# Editing a minibinder against gamma-butyrobetaine hydroxylase-like N-terminal domain-containing protein

Target sequence: MVMEAHVSLTAIERSDEDCILRFADGASFRIGYLSIRKRCQCAKCKPRQANEQRRMEFEEEIERYMLEKPSVEVVGRYAIRLVWPTGCSSGIHSFTHLREIAEELGTGL

Starting binder: DLHRMAIAFRNIAGKVDYYMDIFGRLSKAEQRRALQDMLTEARAILQAYEDAKDNGEPINEDHLDILEVIVNLLESLLAN

Predicted starting complex, target first:
């Protein structure tokens, strides 16, 4: 699959444990909230992914959460904020970043 | 000051919105130049917010979070 440099997210359809991400190029992916949460790029989470040891500890912490349907807020024309019922409330993900996660860890629909 | 920083933030956020909207109509050379210029500007603004926060000034934390996302996005697009 050839990924464009920037492809807008057009829909996020949230279920209890996963969601479907739909993009402007017609691609759609099913992906778990845990997969997205482990890849958070915010200022608090990014340093915790700086090396394998920190990332393992970060991911173990995240796995202890029972992640549920997040609230979604639009940020500009390039990102969304996922506000988790528990844990981090600063989860802003660019559409480009979401597409990368979806292609790596999601299931193409 | 905090007021000037907020104006700079709105300016860079608006530029990013504009360029992401028209991105596909630019040549690759135009894309790269626009991305680099915005990245330079965004990094300077992010540094100003970080410095103000380190000095105890009451910066807007949402602006700081968004600036981090902007910088990450621009870096990712330039790497392609």
């Amino acid at each position: 699959m050839v990924m464009e440099a920037h492809v807008s997210l057009t829909a996020i359809e949230r279920s209890d444990e996963d969601c479907i991400l739909r993009f402007a190029d017609g691609a759609s992916f099913r992906i778990g909230y845990l997969s997205i949460r482990k890849r958070c790029q915010c200022a608090k989470c990014k340093p915790r992914q700086a090396n394998e040891q920190r990332r393992m500890e970060f991911e173990e912490e995240i796995e202890r959460y029972m992640l549920e349907k997040p609230s979604v807020e639009v940020v500009g024309r390039y990102a969304i904020r996922l506000v988790w019922p528990t844990g981090c409330s600063s989860g802003i993900h660019s559409f480009t970043h979401l597409r990368e996660i979806a292609e790596e860890l999601g299931t193409g629909l | 000051d905090l007021h000037r920083m907020a104006i700079a933030f709105r300016n860079i956020a608006g530029k990013v919105d504009y360029y992401m909207d028209i991105f596909g109509r630019l040549s690759k050379a135009e894309q790269r130049r626009a991305l680099q210029d915005m990245l330079t500007e965004a990094r300077a603004i992010l540094q100003a917010y970080e410095d103000a926060k380190d000095n105890g000034e009451p910066i807007n934390e949402d602006h700081l979070d968004i600036l981090e996302v902007i910088v990450n996005l621009l870096e990712s697009l330039l790497a392609n």

All structures and binding effects here are computed predictions, not experimental measurements.

## The contact faces of helices 1 and 3

Trial 1 changes the binder's methionine 20 to threonine in helix 1 and aspartate 65 to asparagine in helix 3. Met20 rests against target His6, while Asp65 grazes target Ser90 and Ile92. Computed binding goes down, and the start remains the running best. No reliable complex emerges to show which edit matters.

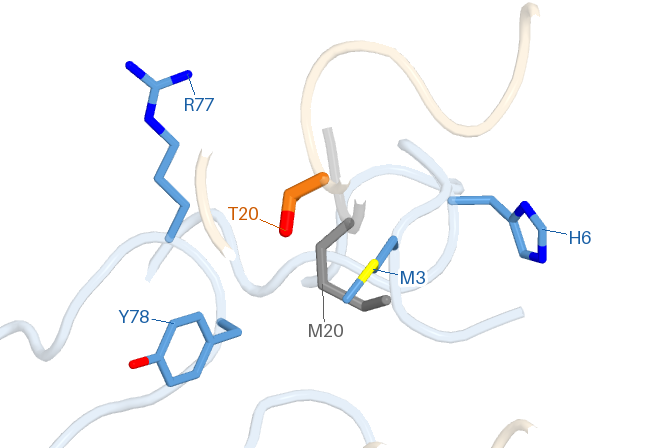
Methionine 20 to threonine near target His6 and Tyr78, with the old side chain gray, the new one orange and target residues blue. Here and below, any dashes link polar atoms that lie close in one sampled model; some don't hold up in repeat predictions, and the text doesn't count them.

Trial 2 changes isoleucine 66 to histidine, replacing a helix 3 residue that contacts target Val75. This is predicted to boost binding, and the variant becomes the running best. His66 hydrogen-bonds to target Tyr78 and lies against target Ile92, so its ring probably helps by combining packing with a polar bond.

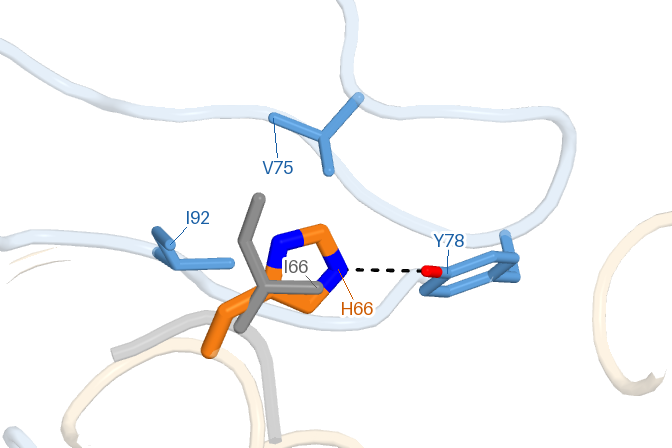
Isoleucine 66 to histidine among target Val75, Tyr78 and Ile92.

Trial 3 changes aspartate 65 to glutamate and leucine 73 to proline. Asp65 now hydrogen-bonds to the target's Ser90 and Ala43 backbone, and Leu73 contacts target Tyr78 and Ser94. The variant is a far poorer predicted binder, with no dependable placement. Proline may disrupt helix 3, though glutamate could contribute too.

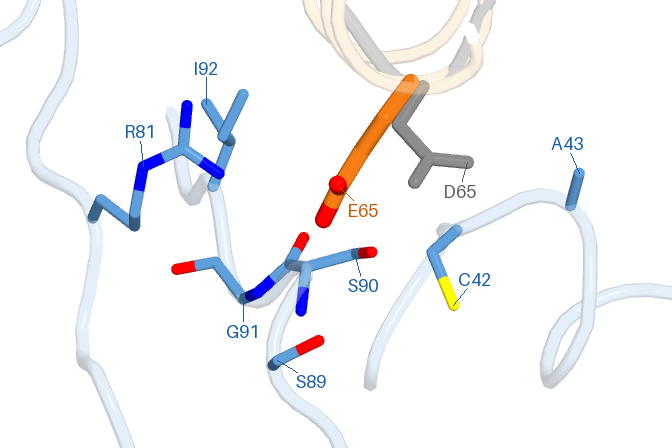
Aspartate 65 to glutamate, overlaid on the earlier design's pose, near target Cys42, Ala43 and Ser90.

Trial 4 changes aspartate 17 to glutamate and leucine 77 to arginine. From helix 1, Asp17 holds target Arg77 through a salt bridge and a backbone hydrogen bond, while binder Leu77 meets target Ala5 and His6. Computed binding falls sharply, leaving the contacts uncertain. Glutamate may overreach, or arginine may suit a packing site poorly.

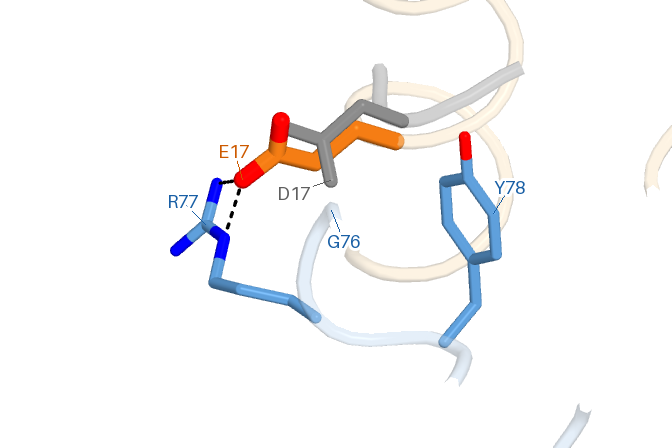
Aspartate 17 to glutamate beside target Gly76, Arg77 and Tyr78.

## Along helix 3

Trial 5 changes leucine 77 to alanine, shortening the side chain against target Ala5 and His6. The edit is predicted to diminish binding. Ala77 only brushes the target's N-terminus, and the binder's Asp17 salt bridge disappears. Leucine's reach probably helps seat this end of the helix.

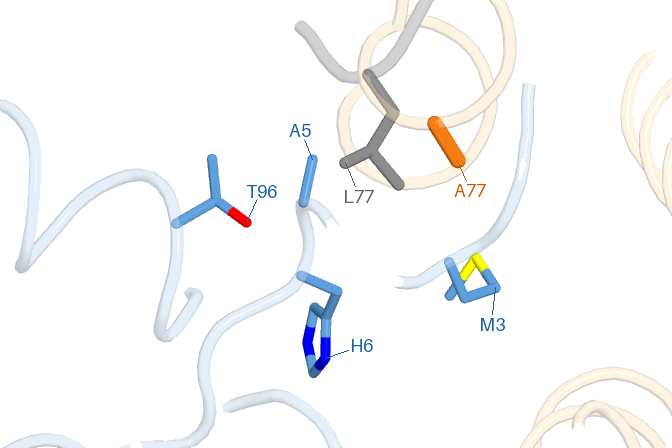
Leucine 77 to alanine near target Met3, Ala5 and His6.

Trial 6 changes asparagine 72 to glutamine and leucine 73 to valine. Asn72 hydrogen-bonds to target Gln41 and Lys46, and Leu73 spans target Tyr78 and Ser94. Computed binding is essentially unchanged, so the running best stands. Gln72 loses those bonds, but Val73 still meets target Tyr78, suggesting that the bonds are dispensable and a smaller hydrophobic residue can serve at 73.

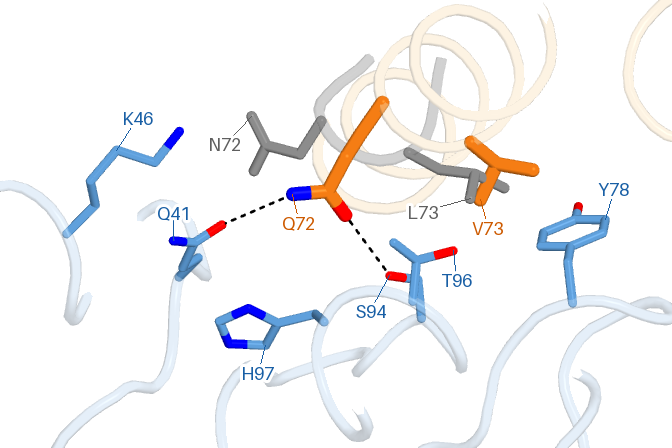
Asparagine 72 to glutamine and leucine 73 to valine, with target Gln41, Lys46, Tyr78 and Ser94.

## Around target Tyr78

Trial 7 changes alanine 13 to valine and isoleucine 70 to lysine. Ala13 skims target Tyr78 from helix 1, and Ile70 presses against it from helix 3. By the model, the variant is much less likely to bind and has no reliable pose. Burying lysine's charge could be costly, although crowding by valine cannot be excluded.

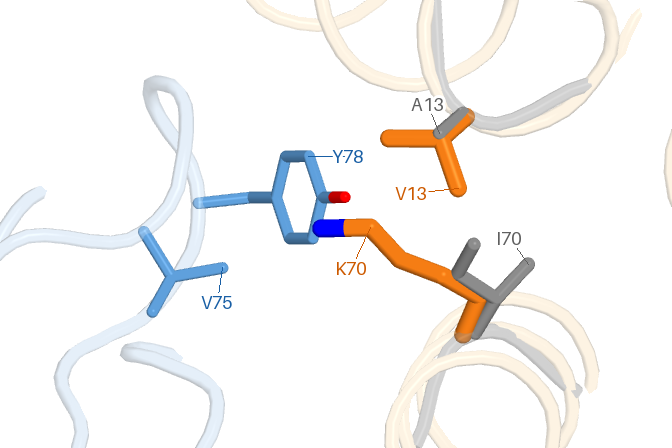
Alanine 13 to valine and isoleucine 70 to lysine, overlaid on the earlier design's pose, with target Val75 and Tyr78.

Trial 8 changes histidine 66 to leucine, where the histidine bonds to target Tyr78 and contacts target Ile92. Computed binding drops steeply. Leu66 lies against target Val75 and Tyr78, but its side chain cannot hydrogen-bond. Since isoleucine also trails histidine, hydrophobic packing alone seems less useful here.

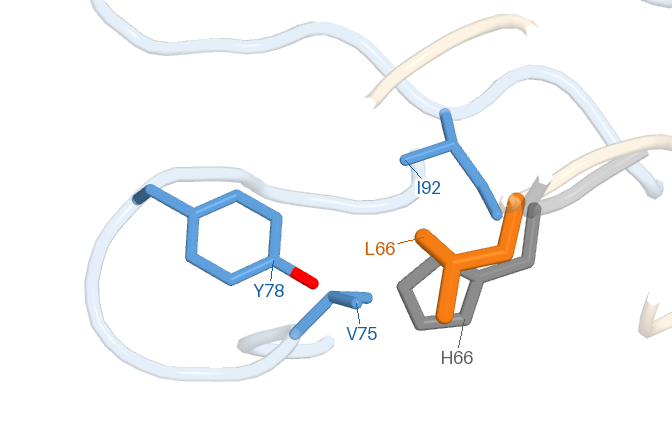
Histidine 66 to leucine among target Val75, Tyr78 and Ile92.

Trial 9 changes methionine 20 to threonine and leucine 73 to glycine, replacing residues that both touch target Tyr78. The pair is predicted to diminish binding greatly, and no convincing complex forms. Both edits remove hydrophobic surface, and glycine may also loosen the helix.

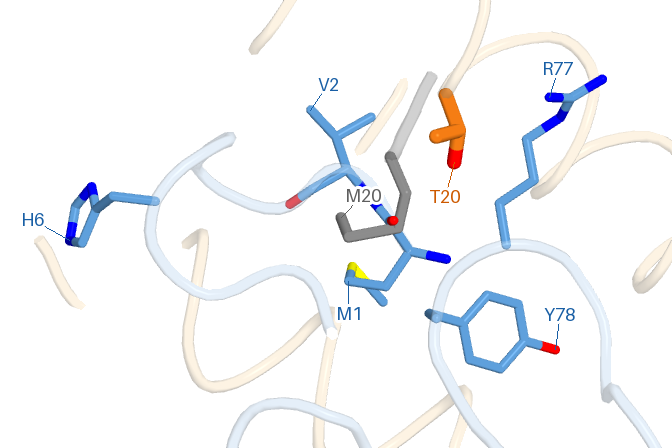
Methionine 20 to threonine near target His6, Arg77 and Tyr78.

## Target Arg77 and its neighbours

Trial 10 changes aspartate 21 to tyrosine and leucine 78 to serine. Asp21 in helix 1 forms a salt bridge with target Arg77, whereas binder Leu78 in helix 3 has no consistent target contact. The variant is a better predicted binder, and both edits join His66 in the running best. Tyr21 lies against the arginine, while Ser78 stays unengaged. An aromatic ring can pair well with arginine's flat, charged group, but neither edit is tested alone.

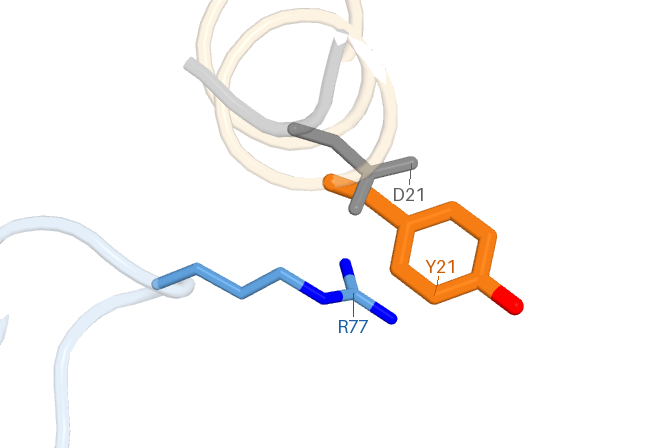
Aspartate 21 to tyrosine beside target Arg77.

Trial 11 changes isoleucine 70 to methionine at its contact with target Tyr78. Computed binding declines. Met70 keeps that contact, but binder Glu68 loses its salt bridge to target Lys46. Branched isoleucine may position the helix better than a long, flexible side chain does.

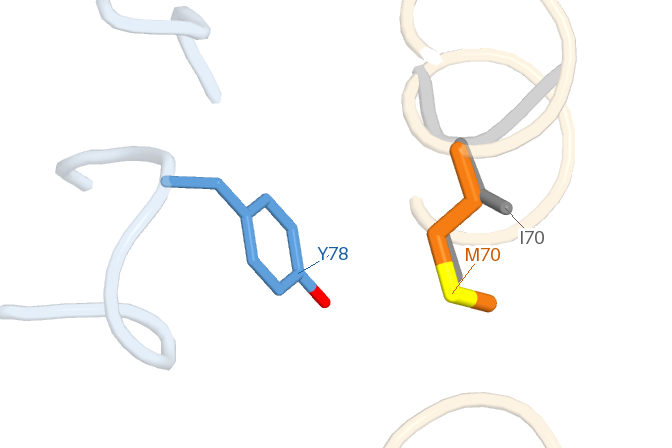
Isoleucine 70 to methionine beside target Tyr78.

Trial 12 changes aspartate 17 to leucine. Asp17 touches target Gly76 and bonds to both the backbone and side chain of target Arg77. The result is far less likely to bind, by the model, and cannot be placed reliably. Leucine has a similar shape but no carboxylate, which points to those polar bonds as important.

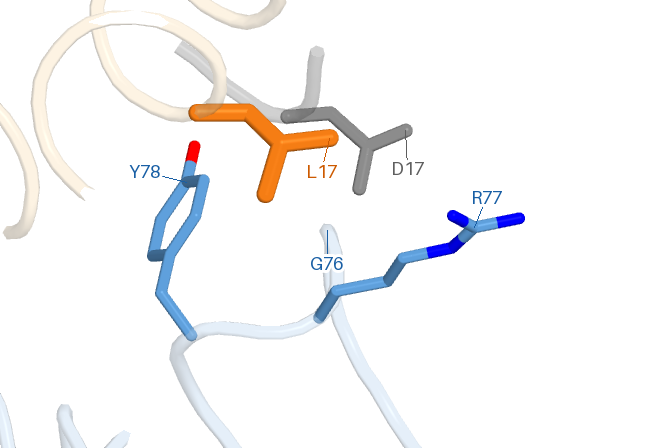
Aspartate 17 to leucine near target Gly76, Arg77 and Tyr78.

## The target's loops and adjoining surface

Trial 13 changes aspartate 65 to tryptophan and glutamate 68 to tyrosine. Asp65 bonds to the backbone of target Ala43, and Glu68 pairs with target Lys46. Together the edits are predicted to diminish binding markedly. Trp65 contacts target Cys42 and Ser90, and Tyr68 meets the lysine, but this packing apparently cannot replace the lost polar bonds.

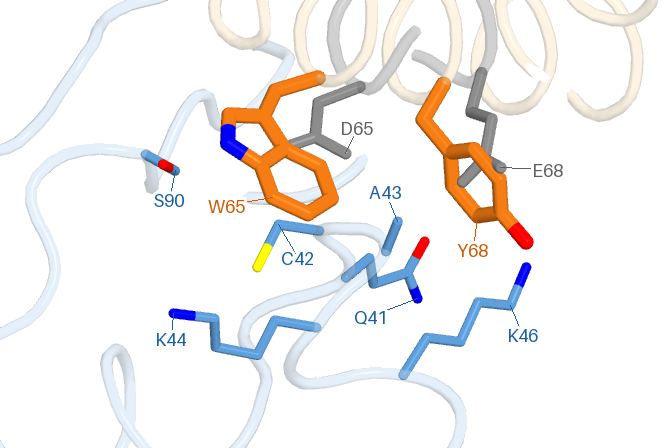
Aspartate 65 to tryptophan and glutamate 68 to tyrosine, with target Cys42, Ala43, Lys46 and Ser90.

Trial 14 changes aspartate 17 to tryptophan and asparagine 72 to alanine. Asp17 bonds to target Arg77, while Asn72 now only grazes target Gln41. Computed binding goes far down. Trp17 covers target Gly76 and Arg77 without the polar bonds, and Ala72 makes no lasting contact. Given trial 12, losing aspartate is the likelier cause.

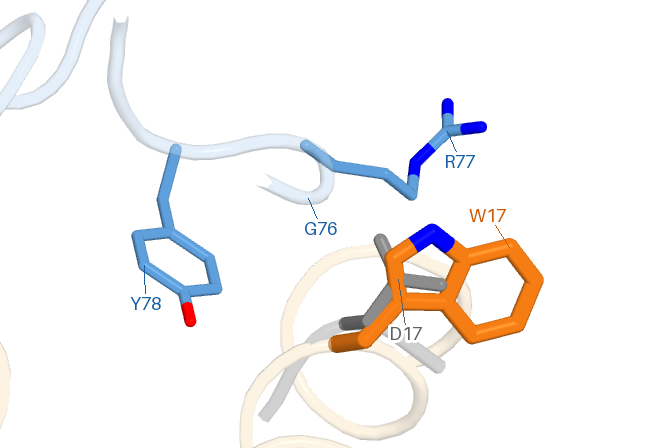
Aspartate 17 to tryptophan near target Gly76, Arg77 and Tyr78.

Trial 15 changes histidine 66 to leucine and valine 69 to histidine. Both old residues contact target Ile92, and His66 also bonds to target Tyr78. This is a much poorer predicted binder, with no trustworthy pose. Leu66 alone is costly in trial 8, so the effect of His69 remains unclear.

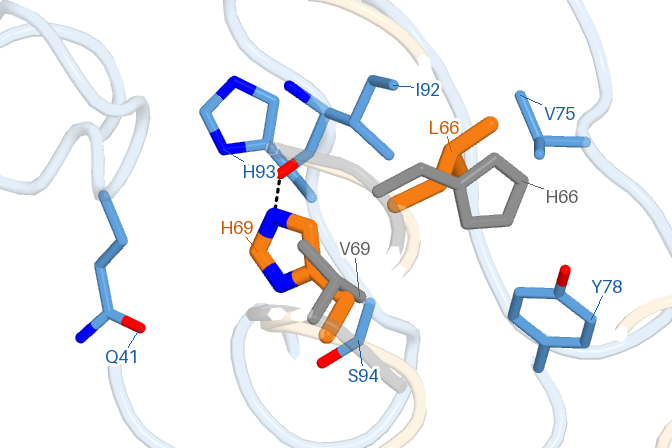
Histidine 66 to leucine and valine 69 to histidine, with target Val75, Tyr78 and Ile92.

Trial 16 changes serine 76 to alanine, where helix 3 lightly touches target Thr96. Computed binding rises sharply, and the edit enters the running best. Ala76 only brushes target Ala5 and Thr96, which hardly explains the gain. Elsewhere, binder Tyr19 gains a hydrogen bond to target His6, and target Tyr78 exchanges contact with binder Met20 for Asp17. Alanine's preference for helices may steady the binder and adjust its seating.

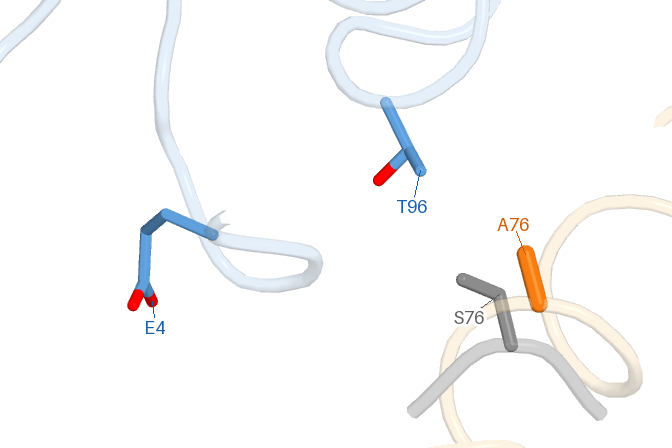
Serine 76 to alanine near target Glu4 and Thr96.

## The whole interface

The overall best carries His66, Tyr21, Ser78 and Ala76. It is a far better predicted binder than the start, with a confidently modelled interface.

Final sequence: DLHRMAIAFRNIAGKVDYYMYIFGRLSKAEQRRALQDMLTEARAILQAYEDAKDNGEPINEDHLDHLEVIVNLLEALSAN

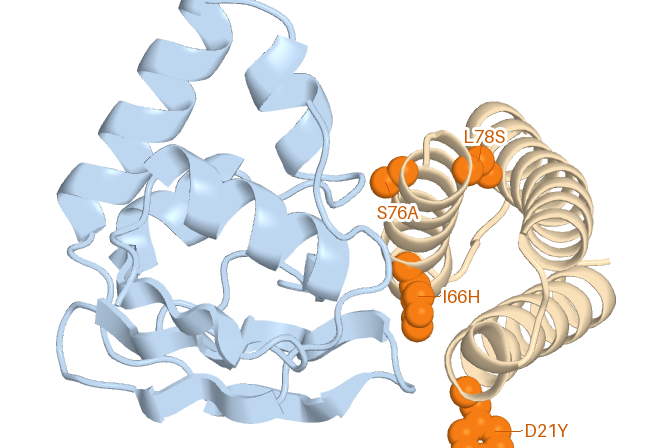
The final complex, with the target pale blue, the binder pale orange and side chains that differ from the start as orange spheres.

The predictions favor a binder that surrounds target Tyr78 and Ile92 with hydrophobic side chains at 16, 69, 70 and 73, plus a hydrogen-bonding histidine at 66. They also favor aspartate at 17 against target Arg77, leucine at 77 against target Ala5 and His6, and alanine at 76. Tyrosine at 21 and the acidic residues at 65 and 68 have support only from paired edits.

Single edits argue against leucine at 17 or 66, methionine at 70 and alanine at 77. More tentatively, paired edits argue against threonine at 20, a charge at 70, proline or glycine at 73, and aromatic replacements for the acidic residues at 17, 65 and 68.